The target was the SKP1 component POZ domain-containing protein from Marchantia polymorpha.

Target sequence: MDRKAADNNKTMDAEMKVNMVRLMSSDGEIFELEEEAASQSQAIKSLIETLGTDEPIQLPYVSRKILATMVRICKSKLESQNLLKRSNQKS

Starting design, a 69-residue minibinder: SENMLEIFFAEFEREISEFLRFSLFIKALAKKGKSSEEIREAEKEKKIIEPRLKKFSKILSELLKKEEN

Modelled complex:
Amino acid sequence: MDRKAADNNKTMDAEMKVNMVRLMSSDGEIFELEEEAASQSQAIKSLIETLGTDEPIQLPYVSRKILATMVRICKSKLESQNLLKRSNQKS
Amino acid sequence: SENMLEIFFAEFEREISEFLRFSLFIKALAKKGKSSEEIREAEKEKKIIEPRLKKFSKILSELLKKEEN
Repeated sequence: MDRKAADNNKTMDAEMKVNMVRLMSSDGEIFELEEEAASQSQAIKSLIETLGTDEPIQLPYVSRKILATMVRICKSKLESQNLLKRSNQKS
Repeated sequence: SENMLEIFFAEFEREISEFLRFSLFIKALAKKGKSSEEIREAEKEKKIIEPRLKKFSKILSELLKKEEN
């Protein structure tokens, strides 16, 4: 089963606004994800710093299947990072 | 162990970021009326990167299609 249920204890931080980033594939599909997740890619983080998050970031040569995979990897990296942070804070 | 696919995607993402950075730089220079030498140099860098991006995209599309089958 997914470990998403274990993250329900983040309520102390829930009052901060979560920034969203829109990425657009070369065939026009928009993927929305948290800026923190997108920032797991240093390359995408650099694009966010340059372009901001007000408009979708258009990614040439990135089909929707490729972008879906990139987004999945970013979210997986963030989930792993968050689990590690929680372990360190409780020790 | 490390996921080689994730490493490959990281390289692809870095190439995309550089391509876009040069595109934005060219647009900014054109709007300011800056030297055509700086614009030509940036376009040269894009021309070097673009074939690699196109090849990366084709390879990744084929790999992802095969995973479905």

All structures and binding effects described here were predicted by computation, not measured in experiments.

## Mutant 1: L20Y

The predicted consequence of L20Y was preserved binding. On binder helix 1, leucine had rested against target L47 and P60. The larger tyrosine also reached target A43 and L59 and hydrogen-bonded to the P60 backbone. Losses elsewhere, including the contact of binder F19 with that proline, may have offset these gains. The starting design remained the running best.

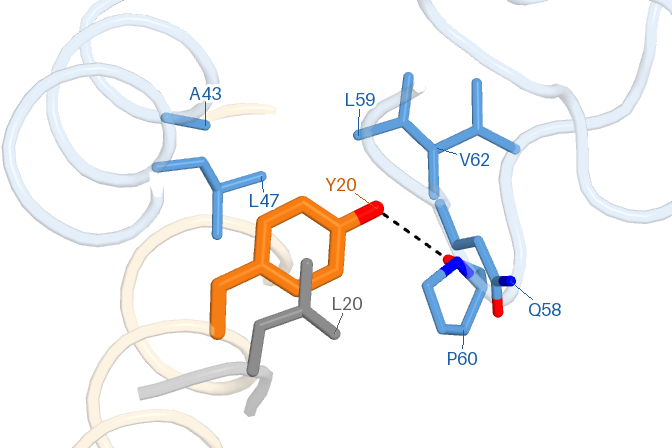
L20Y, with the old side chain in gray, the new one in orange and target residues, including A43, L47, L59 and P60, in blue. These views use one predicted model apiece and draw its polar contacts as dashes; the description keeps to bonds found in a majority of the models.

## Mutant 2: F12T and E13Q

For the F12T/E13Q mutant, binding was expected to be far weaker than the running best's. On binder helix 1, F12 had covered target V62 and I66, while E13 had hydrogen-bonded to target S41 and touched M70. The mutant could not be placed reliably on the target and was dropped. Removing an aromatic ring from a nonpolar patch was a plausible cause, but neither substitution was tested alone.

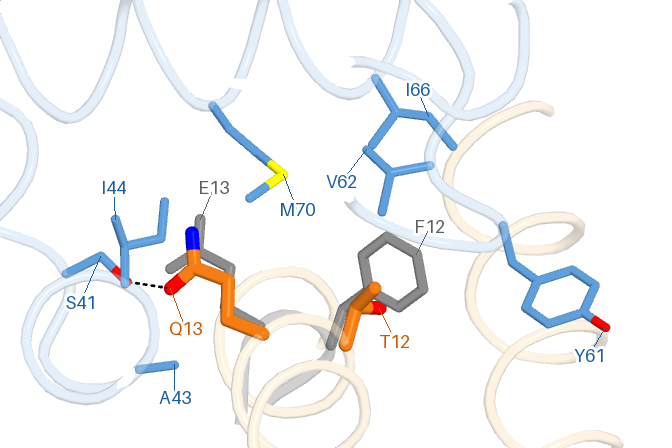
F12T and E13Q, shown with target S41, V62, I66 and M70.

## Mutant 3: E13D and F19A

Modeling suggested that, upon E13D and F19A, the binder lost much of its affinity. Both shortened helix 1 side chains, one that had reached target S41 and M70 and one that had lain against target P60. With no dependable bound structure, the loss could not be traced to either, and the pair was discarded.

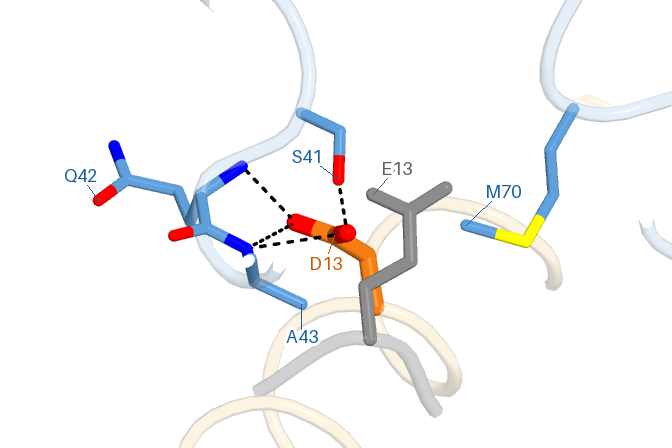
E13D, shown with target S41, Q42, A43 and M70.

## Mutant 4: E13L

The modeled interaction of the E13L mutant kept the strength of the running best. Leucine gave up the hydrogen bond to target S41, retained M70 and added nonpolar contacts with A43 and I44. The hydrogen bond therefore appeared replaceable, although the substitution was not carried forward.

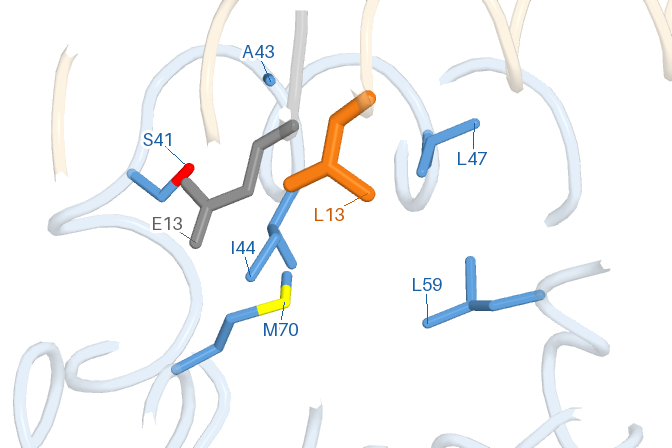
E13L beside target S41, A43, I44 and M70.

## Mutant 5: E13I

E13I improved predicted binding and gave a new running best. Isoleucine traded the bond to target S41 for contacts with A43 and I44 while still touching M70. Nearby, binder F12 gained target Y61, and binder I16 moved from target V62 to P60. Isoleucine's branching may have fitted this nonpolar patch better, but leucine had reached the same residues, so contacts alone did not explain the advantage.

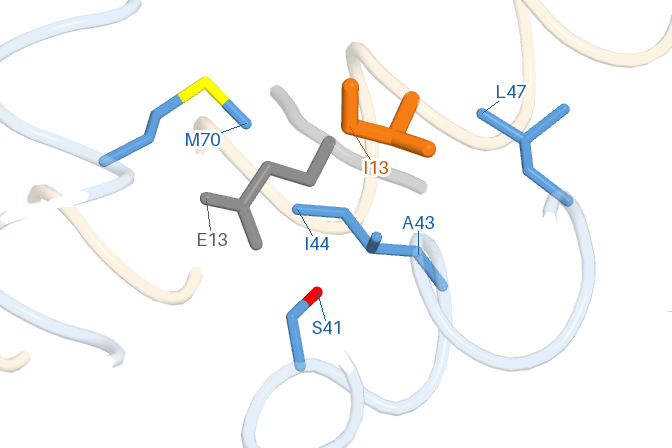
E13I among target S41, A43, I44, L47 and M70.

## Mutant 6: E6M

The computed consequence of E6M was strengthened binding, and it joined E13I in the running best. Both side chains at this helix 1 position touched target I73, but uncharged methionine was probably the better partner for that hydrophobic residue. Neighboring contacts also rearranged: binder L5 reached target M70, and binder F9 exchanged target T69 and I73 for I44.

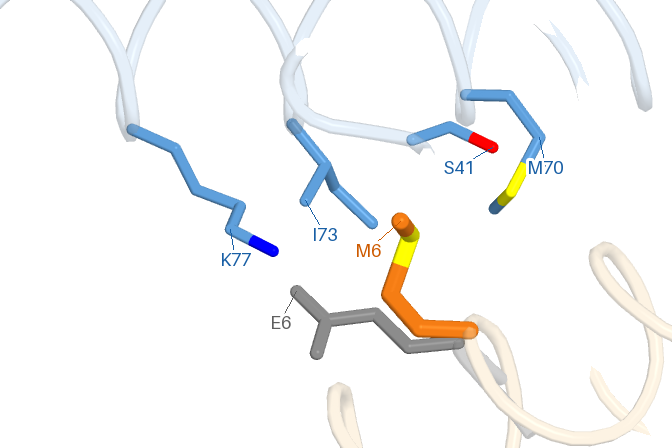
E6M near target M70, I73 and K77.

## Mutant 7: F12L

For the F12L mutant, binding was expected to be on par with the running best's. Phenylalanine had touched target Y61 and V62, whereas leucine reached only V62. A smaller hydrophobic side chain apparently sufficed, though the binder kept F12.

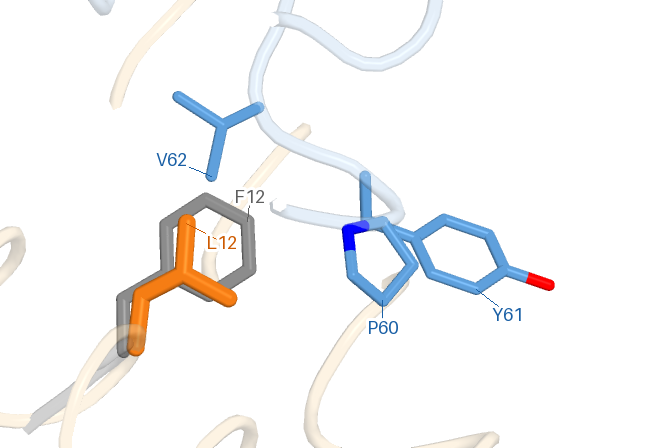
F12L beside target P60, Y61 and V62.

## Mutant 8: S57A

Modeling suggested that the binder retained its affinity upon S57A. The helix 2 serine had touched target Y61 and hydrogen-bonded to its backbone, while alanine only grazed Y61 and I66. The hydroxyl thus seemed to contribute little, and the running best was unchanged.

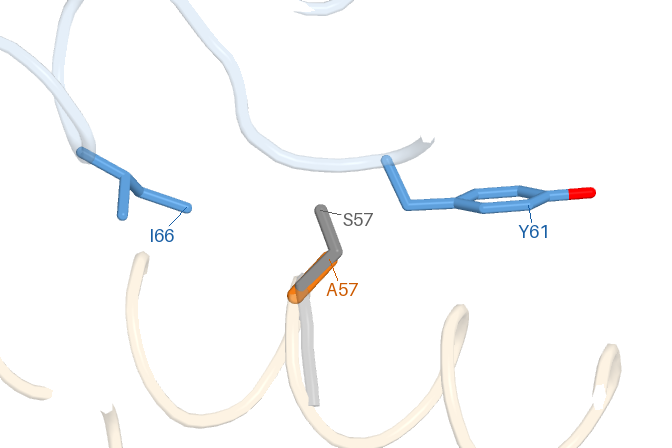
S57A near target Y61 and I66.

## Mutant 9: K54L

With K54L, the predicted interaction matched the running best in strength. Leucine lay against target Y61 from helix 2, as lysine had, suggesting that this contact relied on hydrocarbon surface more than on charge. It was not adopted.

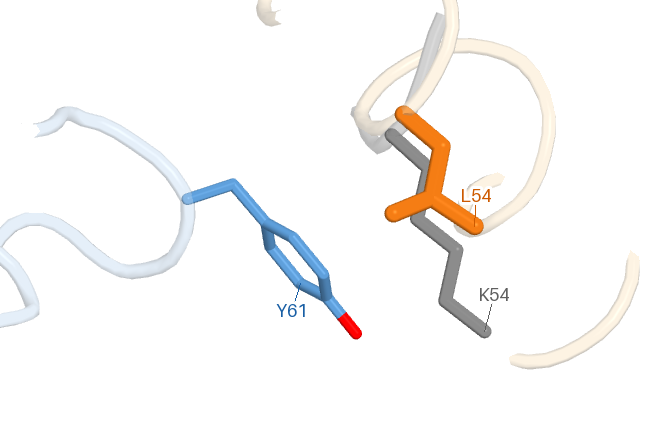
K54L beside target Y61.

## Mutant 10: F19L

F19L worsened predicted binding and was rejected. Phenylalanine had rested on target P60, but leucine only brushed P60 and Y61. Aromatic rings often stack favorably on proline, so losing that pairing was a likely cause. The hydrogen bonds from binder R21 to target T50 and from binder E50 to target Y61 also disappeared.

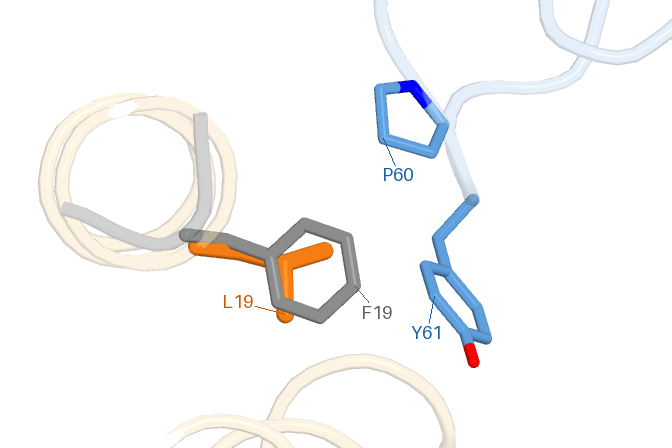
F19L near target P60 and Y61.

## Mutant 11: R21T

The modeled result of R21T was preserved binding. Arginine on helix 1 had hydrogen-bonded to target T50, whereas the much shorter threonine made no persistent contact with the target. That bond appeared dispensable, although R21 stayed in the running best.

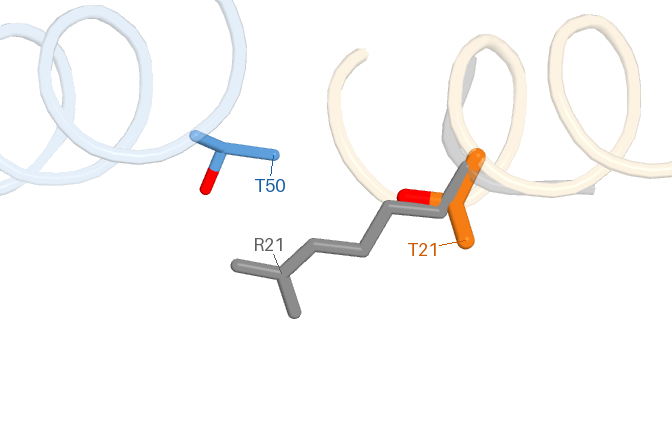
R21T, shown with target T50.

## Mutant 12: S17A and E50R

For the S17A/E50R mutant, expected binding was comparable to the running best's. Alanine on helix 1 skimmed target L47, as serine had. On helix 2, arginine reproduced glutamate's hydrogen bond and packing with target Y61, consistent with a neutral tyrosine accepting a partner of either charge. Neither substitution was kept.

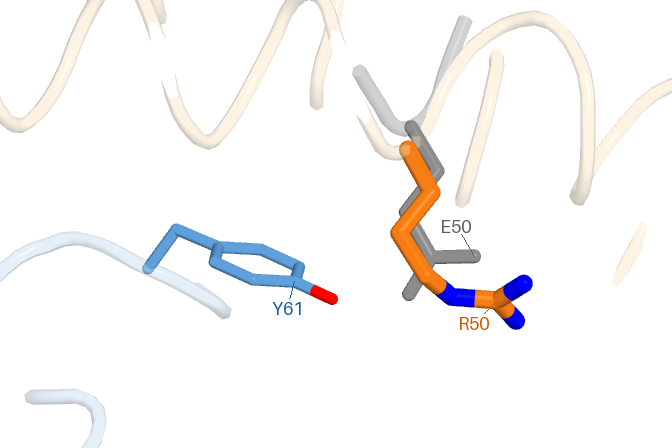
E50R beside target Y61.

## Mutant 13: E2T and F19Y

Modeling indicated that affinity held steady upon E2T and F19Y. Near the start of helix 1, threonine maintained glutamate's contact with target I73. Tyrosine stayed against target P60, supporting a preference for an aromatic ring there. Binder R21 and E50 lost their hydrogen bonds to the target, as in F19L, making those losses a less likely explanation for that earlier decline. The running best was unchanged.

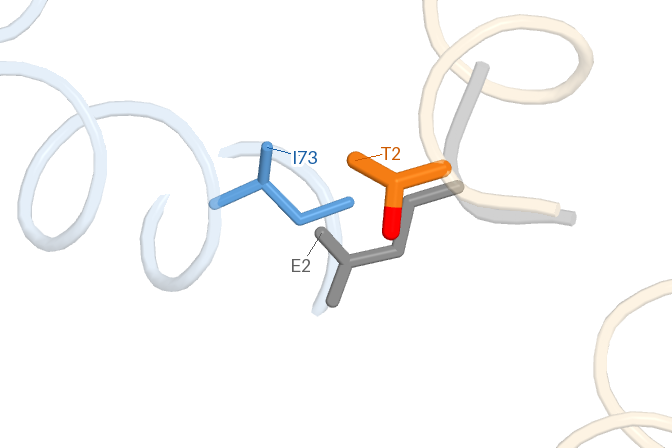
E2T beside target I73.

## Mutant 14: F9P

The computed interaction of the F9P mutant was far weaker than that of the running best. Phenylalanine had spanned target I44, I66 and M70, of which proline reached only M70. Proline may also have distorted helix 1, since binder E2 and L5 lost their contacts with target I73 and M70, respectively. The substitution was discarded.

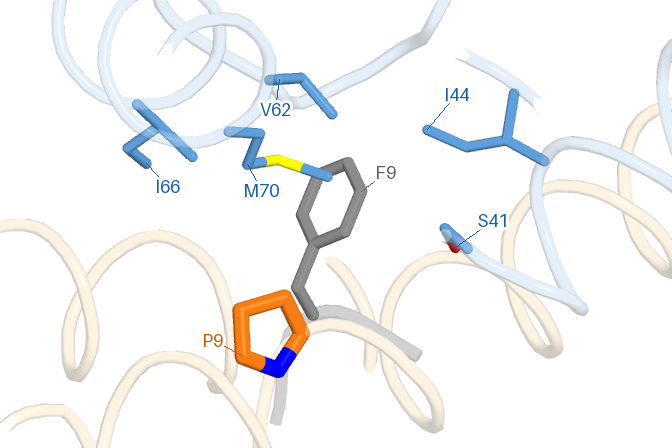
F9P among target I44, I66 and M70.

## Mutant 15: L60I

L60I left predicted binding essentially unchanged. Both isomers contacted target I66 from helix 2, suggesting that this nonpolar site tolerated either branching pattern. The running best retained leucine.

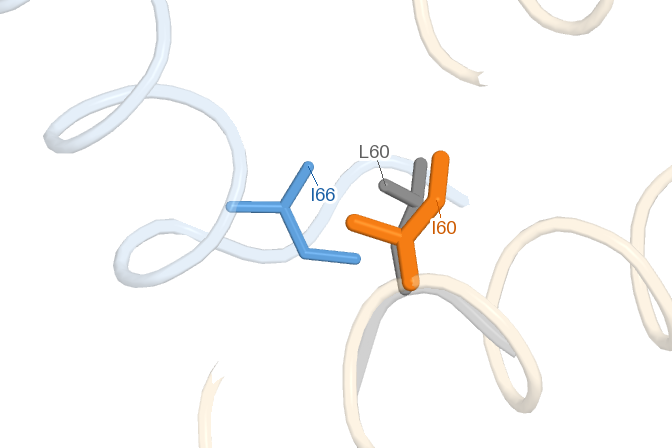
L60I beside target I66.

## Mutant 16: S17T and L20H

The predicted consequence of S17T with L20H was strengthened binding, and both entered the running best. Where serine had only grazed target L47, threonine, with its extra methyl group, settled against L47 and T50. Histidine exchanged leucine's contact with target P60 for L51 and Q58 and hydrogen-bonded to the Q58 backbone. Binder I16 and L24 also gained target L59 and L51, respectively.

Closer packing along this stretch of helix 1 may have produced the gain, but neither substitution could be credited alone. A backbone hydrogen bond from position 20 had not been enough in L20Y.

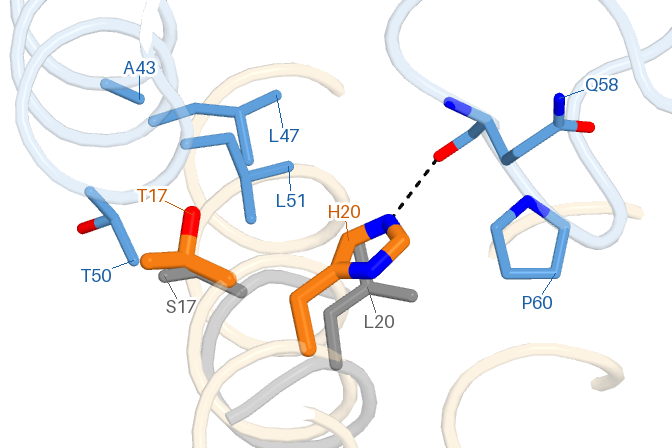
S17T and L20H near target L47, T50, L51, Q58 and P60.

## Mutant 17: I13D

For the I13D mutant, binding was expected to be far weaker than the running best's. Isoleucine had nestled against target A43, I44 and L47. Aspartate instead hydrogen-bonded to target S41 and the backbone of Q42 and A43, and the binder shifted, with its F9 leaving target I44 and its F12 leaving target Y61. The new bonds probably could not repay the lost packing and the cost of burying a short, charged side chain. The mutant was rejected.

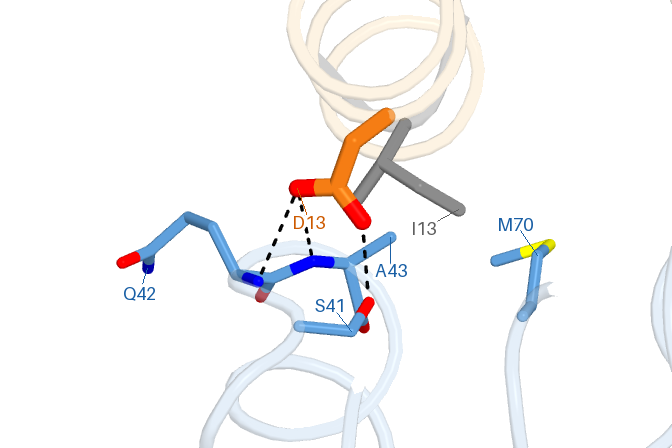
I13D near target S41, Q42, A43 and M70, with the old binder laid onto the new pose.

## Mutant 18: I13D and L24V

Modeling suggested that, upon I13D and L24V, the binder's affinity fell sharply. Aspartate formed the same hydrogen bonds as before, and the binder again shifted. Farther along helix 1, valine touched target T50 where leucine had touched L51. Because I13D alone had caused a large predicted loss, it probably dominated here, leaving the effect of L24V unresolved. Neither was kept.

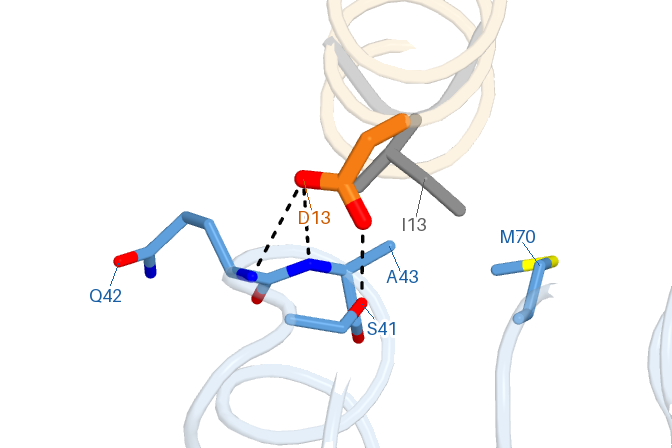
I13D in the double mutant near target S41, Q42, A43 and M70, with the old binder superimposed on the new pose.

## Final design

The best design overall was mutant 16, which carried E6M, E13I, S17T and L20H. It was predicted to bind far better than the starting design, and its interface was modeled with confidence.

Final sequence: SENMLMIFFAEFIREITEFHRFSLFIKALAKKGKSSEEIREAEKEKKIIEPRLKKFSKILSELLKKEEN

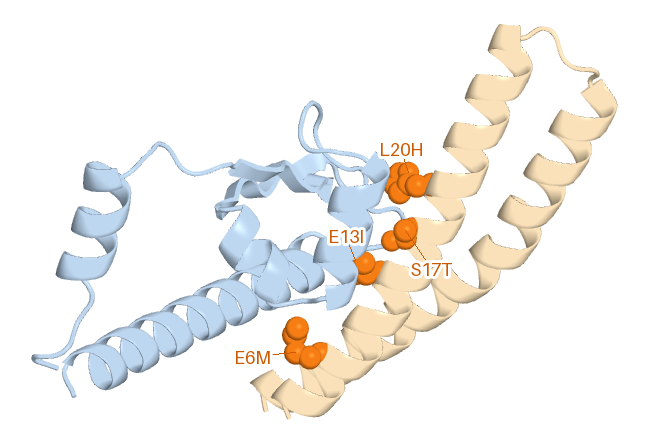
The whole final complex, with the target in pale blue, the binder in pale orange and the side chains changed by E6M, E13I, S17T and L20H as orange spheres.

## What the predictions favored

The predictions favored a largely hydrophobic face on binder helix 1. At its center, F9 bridged target I44, I66 and M70, and I13 met target A43, I44 and L47. Isoleucine was preferred at position 13, where leucine only matched glutamate. Methionine was favored over glutamate at position 6, opposite target I73, as was an aromatic ring at position 19, opposite target P60. Binder T17 and H20 were favored as a pair, supplying a small branched side chain against target L47 and T50 and a polar ring bonded to the target Q58 backbone.

Helix 2 surrounded target Y61 with binder E50, L53, K54 and S57, covered target I66 with binder L60 and L64, and formed a salt bridge from binder E68 to target K65. The substitutions tried on this helix were tolerated without predicted gain, as were leucine at position 12 and threonine at position 21.

The predictions argued against proline at binder position 9, aspartate at 13 and leucine at 19, and against the F12T/E13Q and E13D/F19A pairs. They generally favored preserving nonpolar packing: several hydrogen bonds were lost at no evident cost, whereas those gained at the expense of the hydrophobic center came with far weaker predicted binding.